Mutations in a minibinder against an Enterococcus DUF1642 domain-containing protein

The target is a DUF1642 domain-containing protein from Enterococcus.

Target sequence: MSEELINEKLLKDYYEIFNDSEKLKDFSSYYRALVQIVKRYPLEFTDEVRDEWGLNELLSIEEKKYIVDKPDICLNMEKKRLVRNYENIDTLAMAIRDTLWDMVTVYSGKDCPITPNDELRYIKIVYKDNSDKILLECAGCGWTEDINGNEYTGPVGKVFPVKKDEIENI

Starting binder sequence: MRLRVEIYYQKRPGRNLTIVRIFDEETGEIIGRIYYIDREGTLVVHVEKPRYAEEVMRVFERLREEGVL

In silico complex, binder last:
């Protein structure tokens, strides 16, 4: 993992997304801006970086199919993270992953049994054979359970946010 | 008390997770859990009942010494 400085142009472009709240008003504008950052800097967001941080699963969200929200709370956290704390591409990739997740996260209304101040979110895991499963996850500690409340310790494949129609079938 | 420790590793995008489940071997009762996410620096030690705290912390310290956590 490199401790070298992030490309200054990349960092400036990223910071400007969150510095101009007058231009960015809704999910679509924030989403497009974040996806553009990842796509515009392929030498920094390499295949390895995108795979490691699960970014590829977040780059093709169709607004109509998801329950979406703009990242007001997340914007404040991203500004705090931008105050000269990004030392490498992995830190920035993690921040982008978290922002994208916040914009499409559907919370279940159920508290985490391990860290009770956290609410469980829906995730969809997709296995190598393309079968899938919807689980509840604590974003903070990683507690994961099936829809019946039983702890899940099995394998995790690729992880996706859930779609509207997937939630309706729970 | 005799303890049984189960360790599970889950590969997740950016969130590789180590799950530790600690059981009383004679009763099968779970007495504690540990969740560790190495890239995010998250570490949670959960004690199921206050009376298990010393045993759970002893397991935690051993796993830290062994580099598991």
């Amino acid at each position: 993992m490199s401790e070298e400085l992030i490309n200054e142009k990349l960092l400036k472009d990223y910071y400007e997304i969150f510095n101009d709240s007058e231009k960015l008003k809704d999910f679509s504008s924030y989403y497009r801006a974040l996806v553009q950052i990842v796509k515009r800097y392929p030498l920094e967001f390499t295949d390895e970086v995108r795979d490691e941080w699960g970014l590829n699963e977040l780059l093709s969200i169709e607004e109509k199919k998801y329950i979406v929200d703009k990242p007001d709370i997340c914007l404040n956290m991203e500004k705090k993270r931008l105050v000269r704390n990004y030392e490498n591409i992995d830190t920035l990739a993690m921040a982008i992953r978290d922002t994208l997740w916040d914009m499409v996260t559907v919370y279940s209304g159920k508290d985490c049994p391990i860290t009770p101040n956290d609410e469980l979110r829906y995730i969809k895991i997709v296995y190598k054979d393309n079968s899938d499963k919807i689980l509840l996850e604590c974003a903070g500690c990683g507690w994961t359970e099936d829809i019946n409340g039983n702890e899940y310790t099995g394998p995790v494949g690729k992880v996706f946010p859930v779609k509207k129609d997937e939630i309706e079938n729970i | 008390m005799r303890l049984r420790v189960e360790i599970y590793y889950q590969k997740r995008p950016g969130r590789n997770l180590t799950i530790v489940r600690i059981f009383d071997e004679e009763t099968g009762e779970i007495i504690g859990r540990i969740y560790y996410i190495d890239r995010e620096g998250t570490l949670v030690v959960h004690v199921e009942k206050p009376r298990y705290a010393e045993e759970v912390m002893r397991v935690f310290e051993r796993l830290r010494e062994e580099g598991v956590l």

The structures described here, like every effect on binding, are computational predictions rather than measurements.

1. The binder mutation R15→Q is expected to reduce affinity. In the starting design, this loop arginine forms a salt bridge with target E137 and a hydrogen bond to the backbone of target A139, despite lying close to the target's positive R97 and R121. With glutamine, the binder has no well-defined placement, which suggests that the salt bridge is worth more than the repulsion costs.

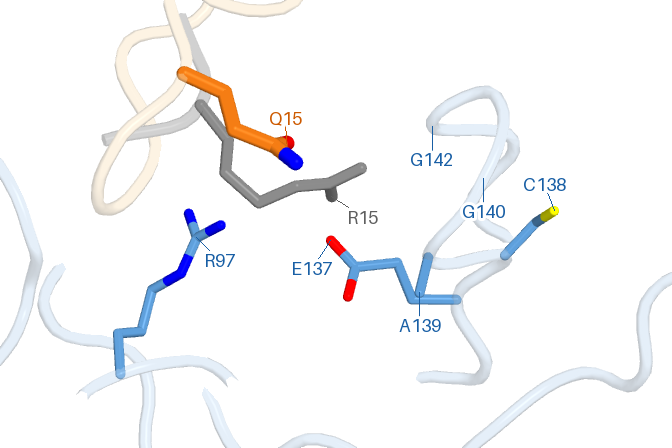
R15→Q near target R97, E137 and A139, with the old side chain gray, the new one orange and target residues blue. Here and below, any dashes link polar atoms that lie close in one sampled model; the text follows the consensus of the predictions, so the two can differ.

2. With I19→N, predicted affinity falls sharply. Binder I19, on strand 2, only grazes target E151 and T153, so its contacts hardly explain why the mutant cannot be placed reliably. Perhaps the binder's own sheet needs this hydrophobic, β-branched residue.

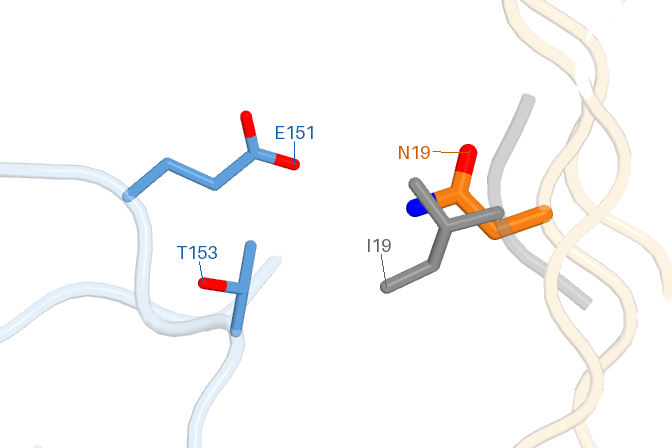
I19→N beside target E151 and T153.

3. R12→H/L17→I scores below the starting design. The binder's loop residue R12 pairs with target E137, hydrogen-bonds to T144 and leans on V156, while binder L17 on strand 2 covers target G142. The mutant's binding mode is uncertain. A shorter, mostly neutral histidine would probably lose the salt bridge, but either mutation could be responsible.

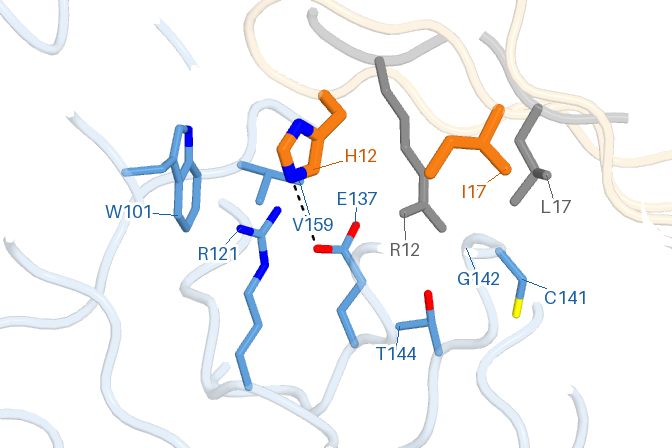
R12→H/L17→I with target E137, G142 and T144.

4. Y35→F is predicted to stabilize the complex, and this mutant becomes the current lead. On binder strand 3, the tyrosine rests against target I114 and W143 and hydrogen-bonds to E151. Phenylalanine gives up that bond, keeps both packing partners and adds target C141 and G142. A fully nonpolar ring seems to suit this patch, enough to offset also losing the bond from binder Q10 to the backbone of target G154.

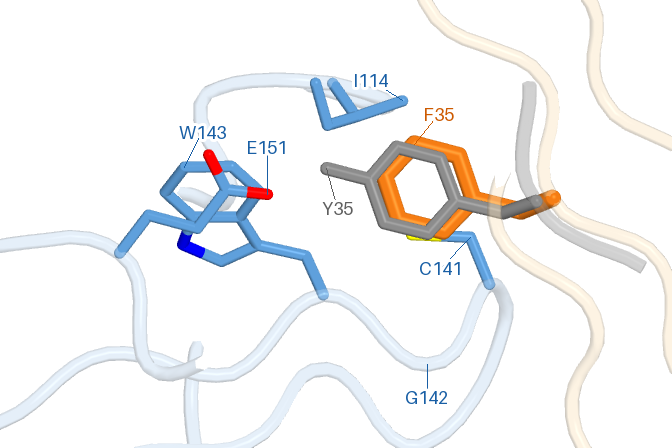
Y35→F among target I114, C141, G142, W143 and E151.

5. The predicted effect of E40→K is strongly negative. In the current lead, this loop glutamate forms a salt bridge with target R97 and touches M94. Lysine would set one positive charge against another, a likely reason why the mutant finds no convincing position on the target.

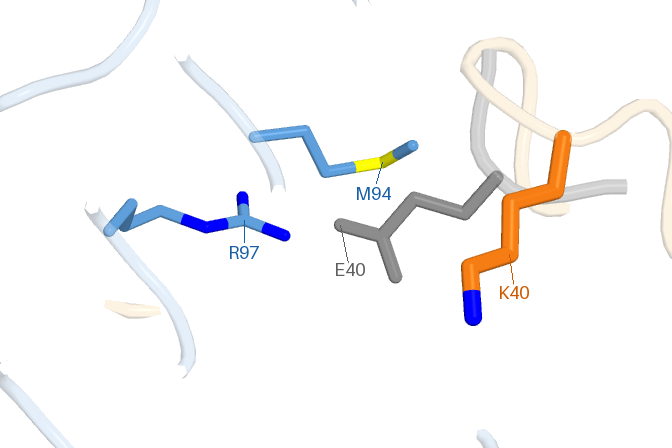
E40→K laid onto the earlier design's pose, with target M94 and R97.

6. R15→F/L17→K is expected to reduce affinity greatly. Phenylalanine cannot reproduce the polar bonds from binder R15 to target E137 and A139, and lysine brings a charge to where binder L17 lies over target G142. Both are plausible costs, but they cannot be separated, and the modelled arrangement is unreliable.

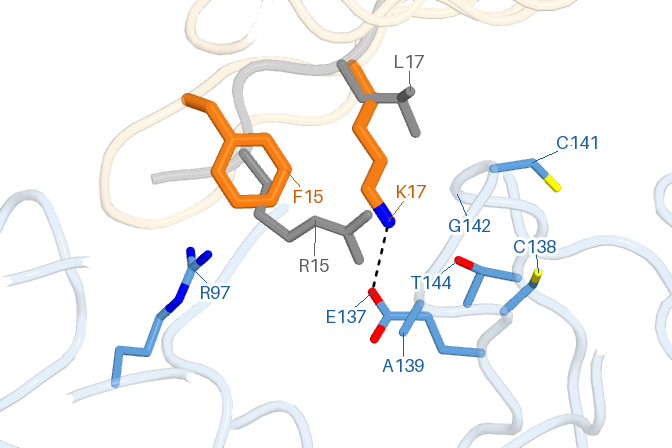
R15→F/L17→K near target R97, E137, A139 and G142.

7. Predicted affinity falls with R15→N. The asparagine merely brushes target R97, and the arginine's bonds to target E137 and A139 are gone. As with glutamine, a neutral amide appears to be a poor substitute for a long, positive side chain.

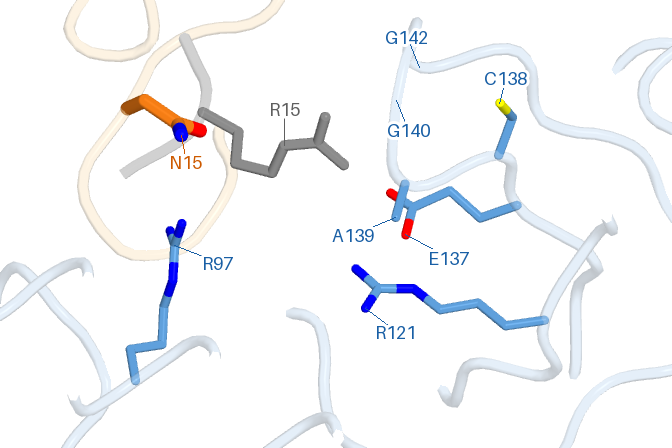
R15→N with target R97, R121, E137 and A139.

8. R21→H/E48→T scores above the current lead, and both mutations are carried forward alongside Y35→F. On binder strand 2, histidine replaces the arginine's salt bridge to target E151 with a hydrogen bond. Binder R33 now packs against that same glutamate, and binder Q10 regains its bond to target G154. Histidine may leave R33 more room around their shared partner. Binder loop position 48 makes no persistent target contact before or after, but it could act indirectly, so the credit belongs to the pair.

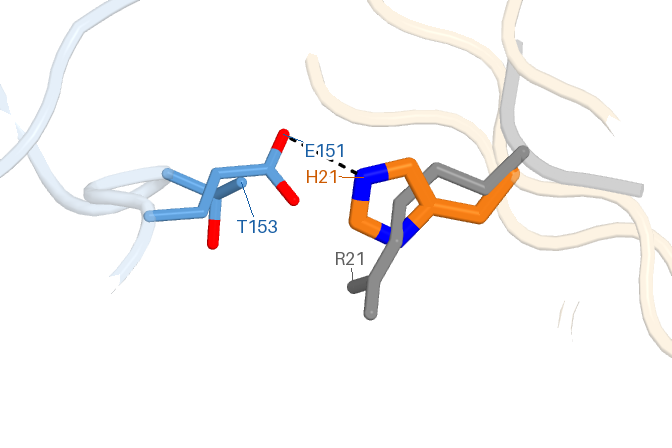
R21→H beside target E151 and T153.

9. Y8→F/L17→Y is predicted to destabilize the complex substantially. On binder strand 1, F8 sits against target T153 as the tyrosine does, while binder Y17 keeps the contact with target G142 and adds a hydrogen bond to E137. Other contacts appear too, including a salt bridge from binder K11 to target D51. These gains do not explain the result, and neither mutation can be singled out.

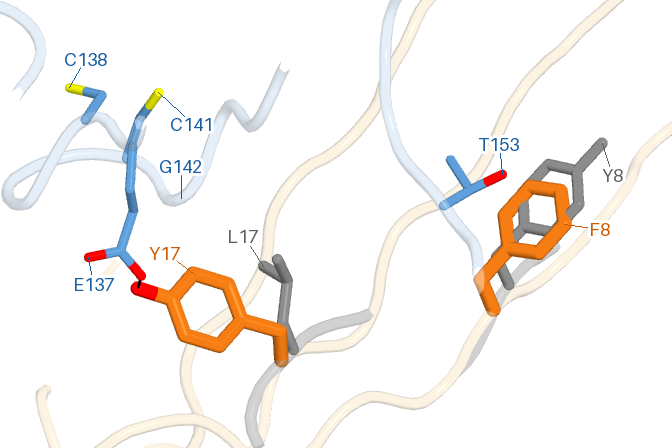
Y8→F/L17→Y with target E137, G142 and T153.

10. With R33→K, predicted affinity falls steeply. The arginine, on binder strand 3, lies against target W143 and E151 and forms a salt bridge with the latter. Lysine keeps the salt bridge but loses the packing, and binder F35 loses its contact with target G142. Charge alone is apparently not enough: the flat guanidinium group probably offers the tryptophan a surface that an amine cannot.

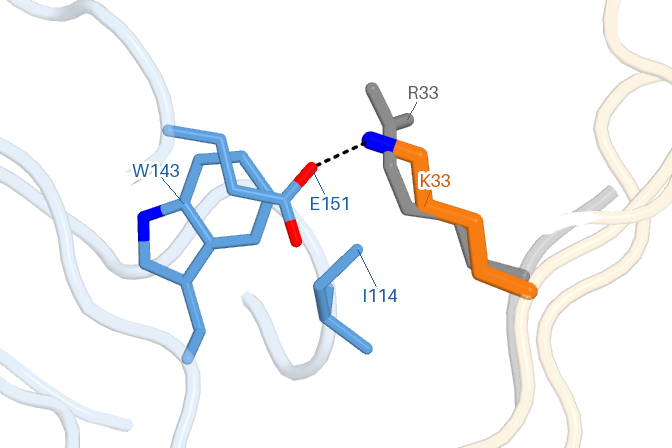
R33→K near target I114, W143 and E151.

11. G14→E/R33→H scores far below the current lead. Binder G14 uses its loop backbone to hydrogen-bond with the backbone of target E52 and with target R97. Glutamate could restrict that loop and bring a negative charge near E52, while histidine is unlikely to preserve the salt bridge from binder R33 to target E151. The mutant has no dependable docking geometry, and either change may be at fault.

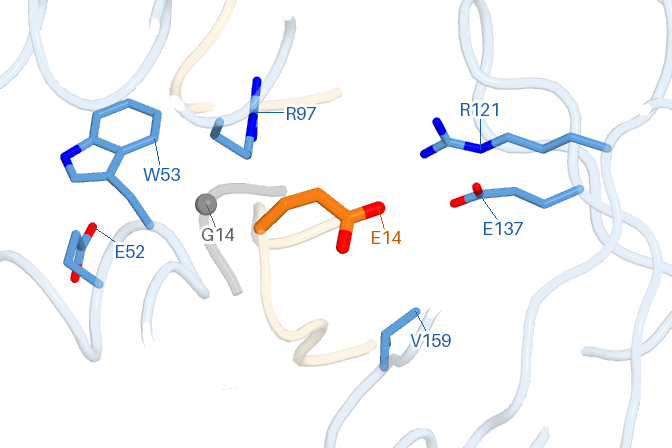
G14→E laid onto the earlier design's pose, with target E52, W53 and R97.

12. L17→F has a large negative predicted effect. The ring still covers target G142, but the surrounding contacts shift. Binder Q10 gains packing against target T153 and loses its bond to G154, binder R12 reaches target V159, and binder V44 parts from target C141. An aromatic ring may be too bulky to lie here without displacing its neighbours, although these small exchanges do not clearly account for so large a drop.

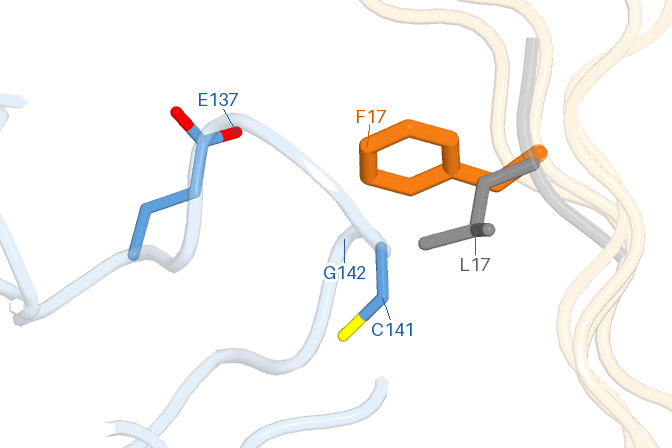
L17→F beside target E137, C141 and G142.

13. Y8→V is expected to enhance affinity, and it joins the current lead. Valine only skims target T153, against which the tyrosine packs, so the benefit is probably indirect. Binder G14 gains a backbone hydrogen bond with target D51, binder E40 meets target W53, and binder R12 meets target V159. In exchange, the hydrogen bonds from binder Q10 to target G154 and from binder R12 to target T144 disappear, as does the packing of binder R33 against target E151. A smaller residue well suited to a strand may let the binder settle toward target D51 and W53.

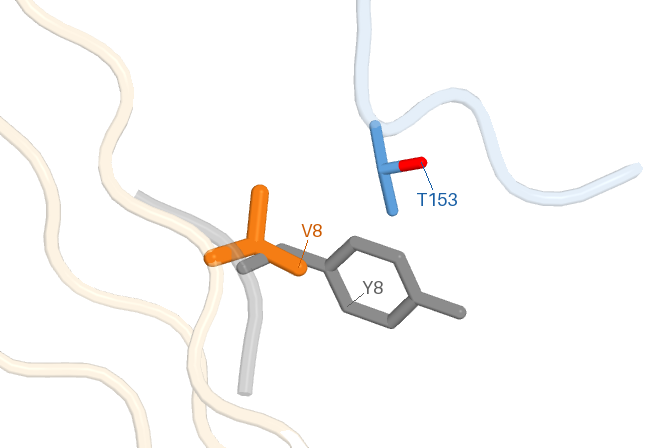
Y8→V next to target T153.

14. L17→S is predicted to destabilize the complex. Leucine reaches target G142, whereas serine makes no lasting contact with the target. Glycine leaves the target's backbone exposed, and a small polar side chain is presumably unable to cover it.

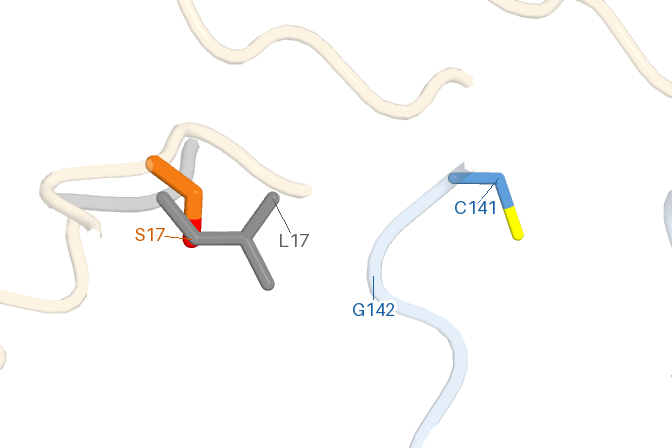
L17→S with target C141 and G142.

15. Predicted affinity falls markedly with L17→I alone. Isoleucine has the same volume as leucine, yet it makes only a glancing contact with target G142. Because it branches closer to the backbone, this points to shape as the requirement. Hydrophobicity by itself cannot be the answer, since serine costs less than either isoleucine or phenylalanine.

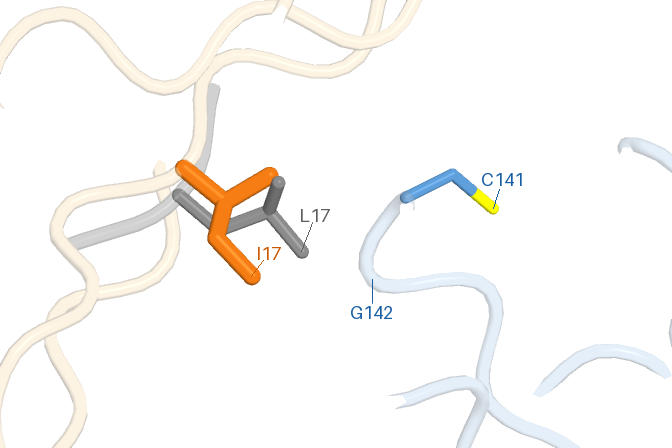
L17→I with target C141 and G142.

16. L17→A/R39→D scores far below the current lead. The binder's loop residue R39 forms salt bridges with target E52 and D90 and rests against W53. Aspartate would face those two acids with a like charge, and alanine is probably too short to reach target G142. The mutant's position on the target is unresolved, and so is each mutation's share of the loss.

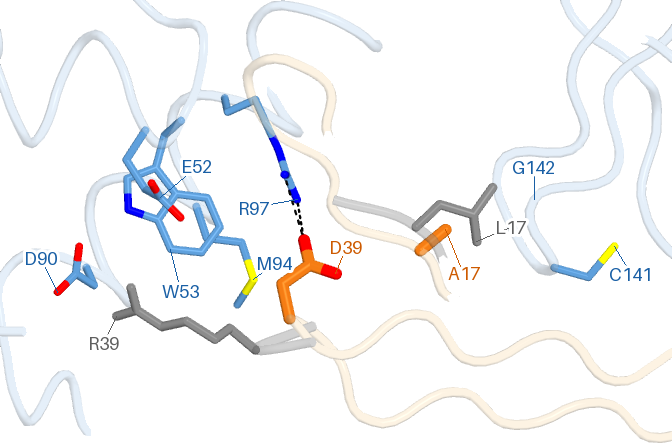
L17→A/R39→D among target E52, W53, D90 and G142.

The best design overall is the mutant from step 13, which carries Y8→V/R21→H/Y35→F/E48→T. It scores far above the starting design, and its interface is predicted with confidence.

Final binder sequence: MRLRVEIVYQKRPGRNLTIVHIFDEETGEIIGRIFYIDREGTLVVHVTKPRYAEEVMRVFERLREEGVL

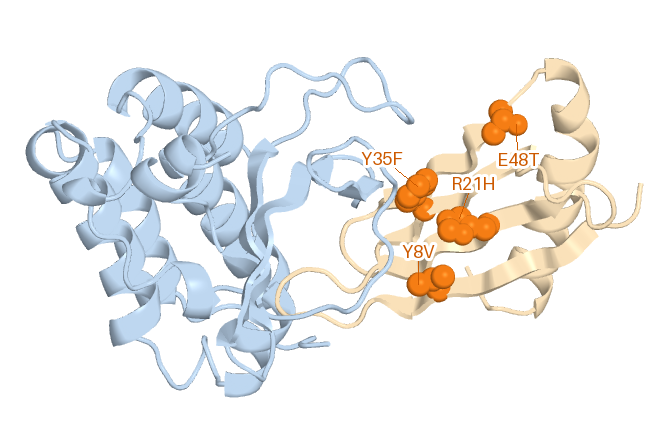
The whole final complex, with the target pale blue, the binder pale orange and the side chains that differ from the start as orange spheres.

The predictions favor a binder whose loops match the target's charges: arginines at 12 and 15 for target E137, an arginine at 39 for target E52 and D90, and a glutamate at 40 for target R97. Backbone hydrogen bonds supplement these pairs, from binder G14 to target D51 and E52, and from the side chain of binder Q10 to target T153.

On the binder's sheet, they favor closely fitted packing. That means leucine at 17 over target G142, phenylalanine at 35 against target I114, G142 and W143, and arginine at 33 for both target W143 and E151. Binder V44 and H46, which are not varied, extend this surface across target I114, T115 and C141. Valine is preferred to tyrosine at binder position 8, and H21 and T48 are favored as a pair.

The binder changes to avoid, on these predictions, are reversing the charge at 40, placing a neutral amide at 15 or 19, and replacing L17 or R33, even with relatives as close as isoleucine and lysine. Mutations at 12, 14 and 39 also look risky, though that evidence comes only from double mutants.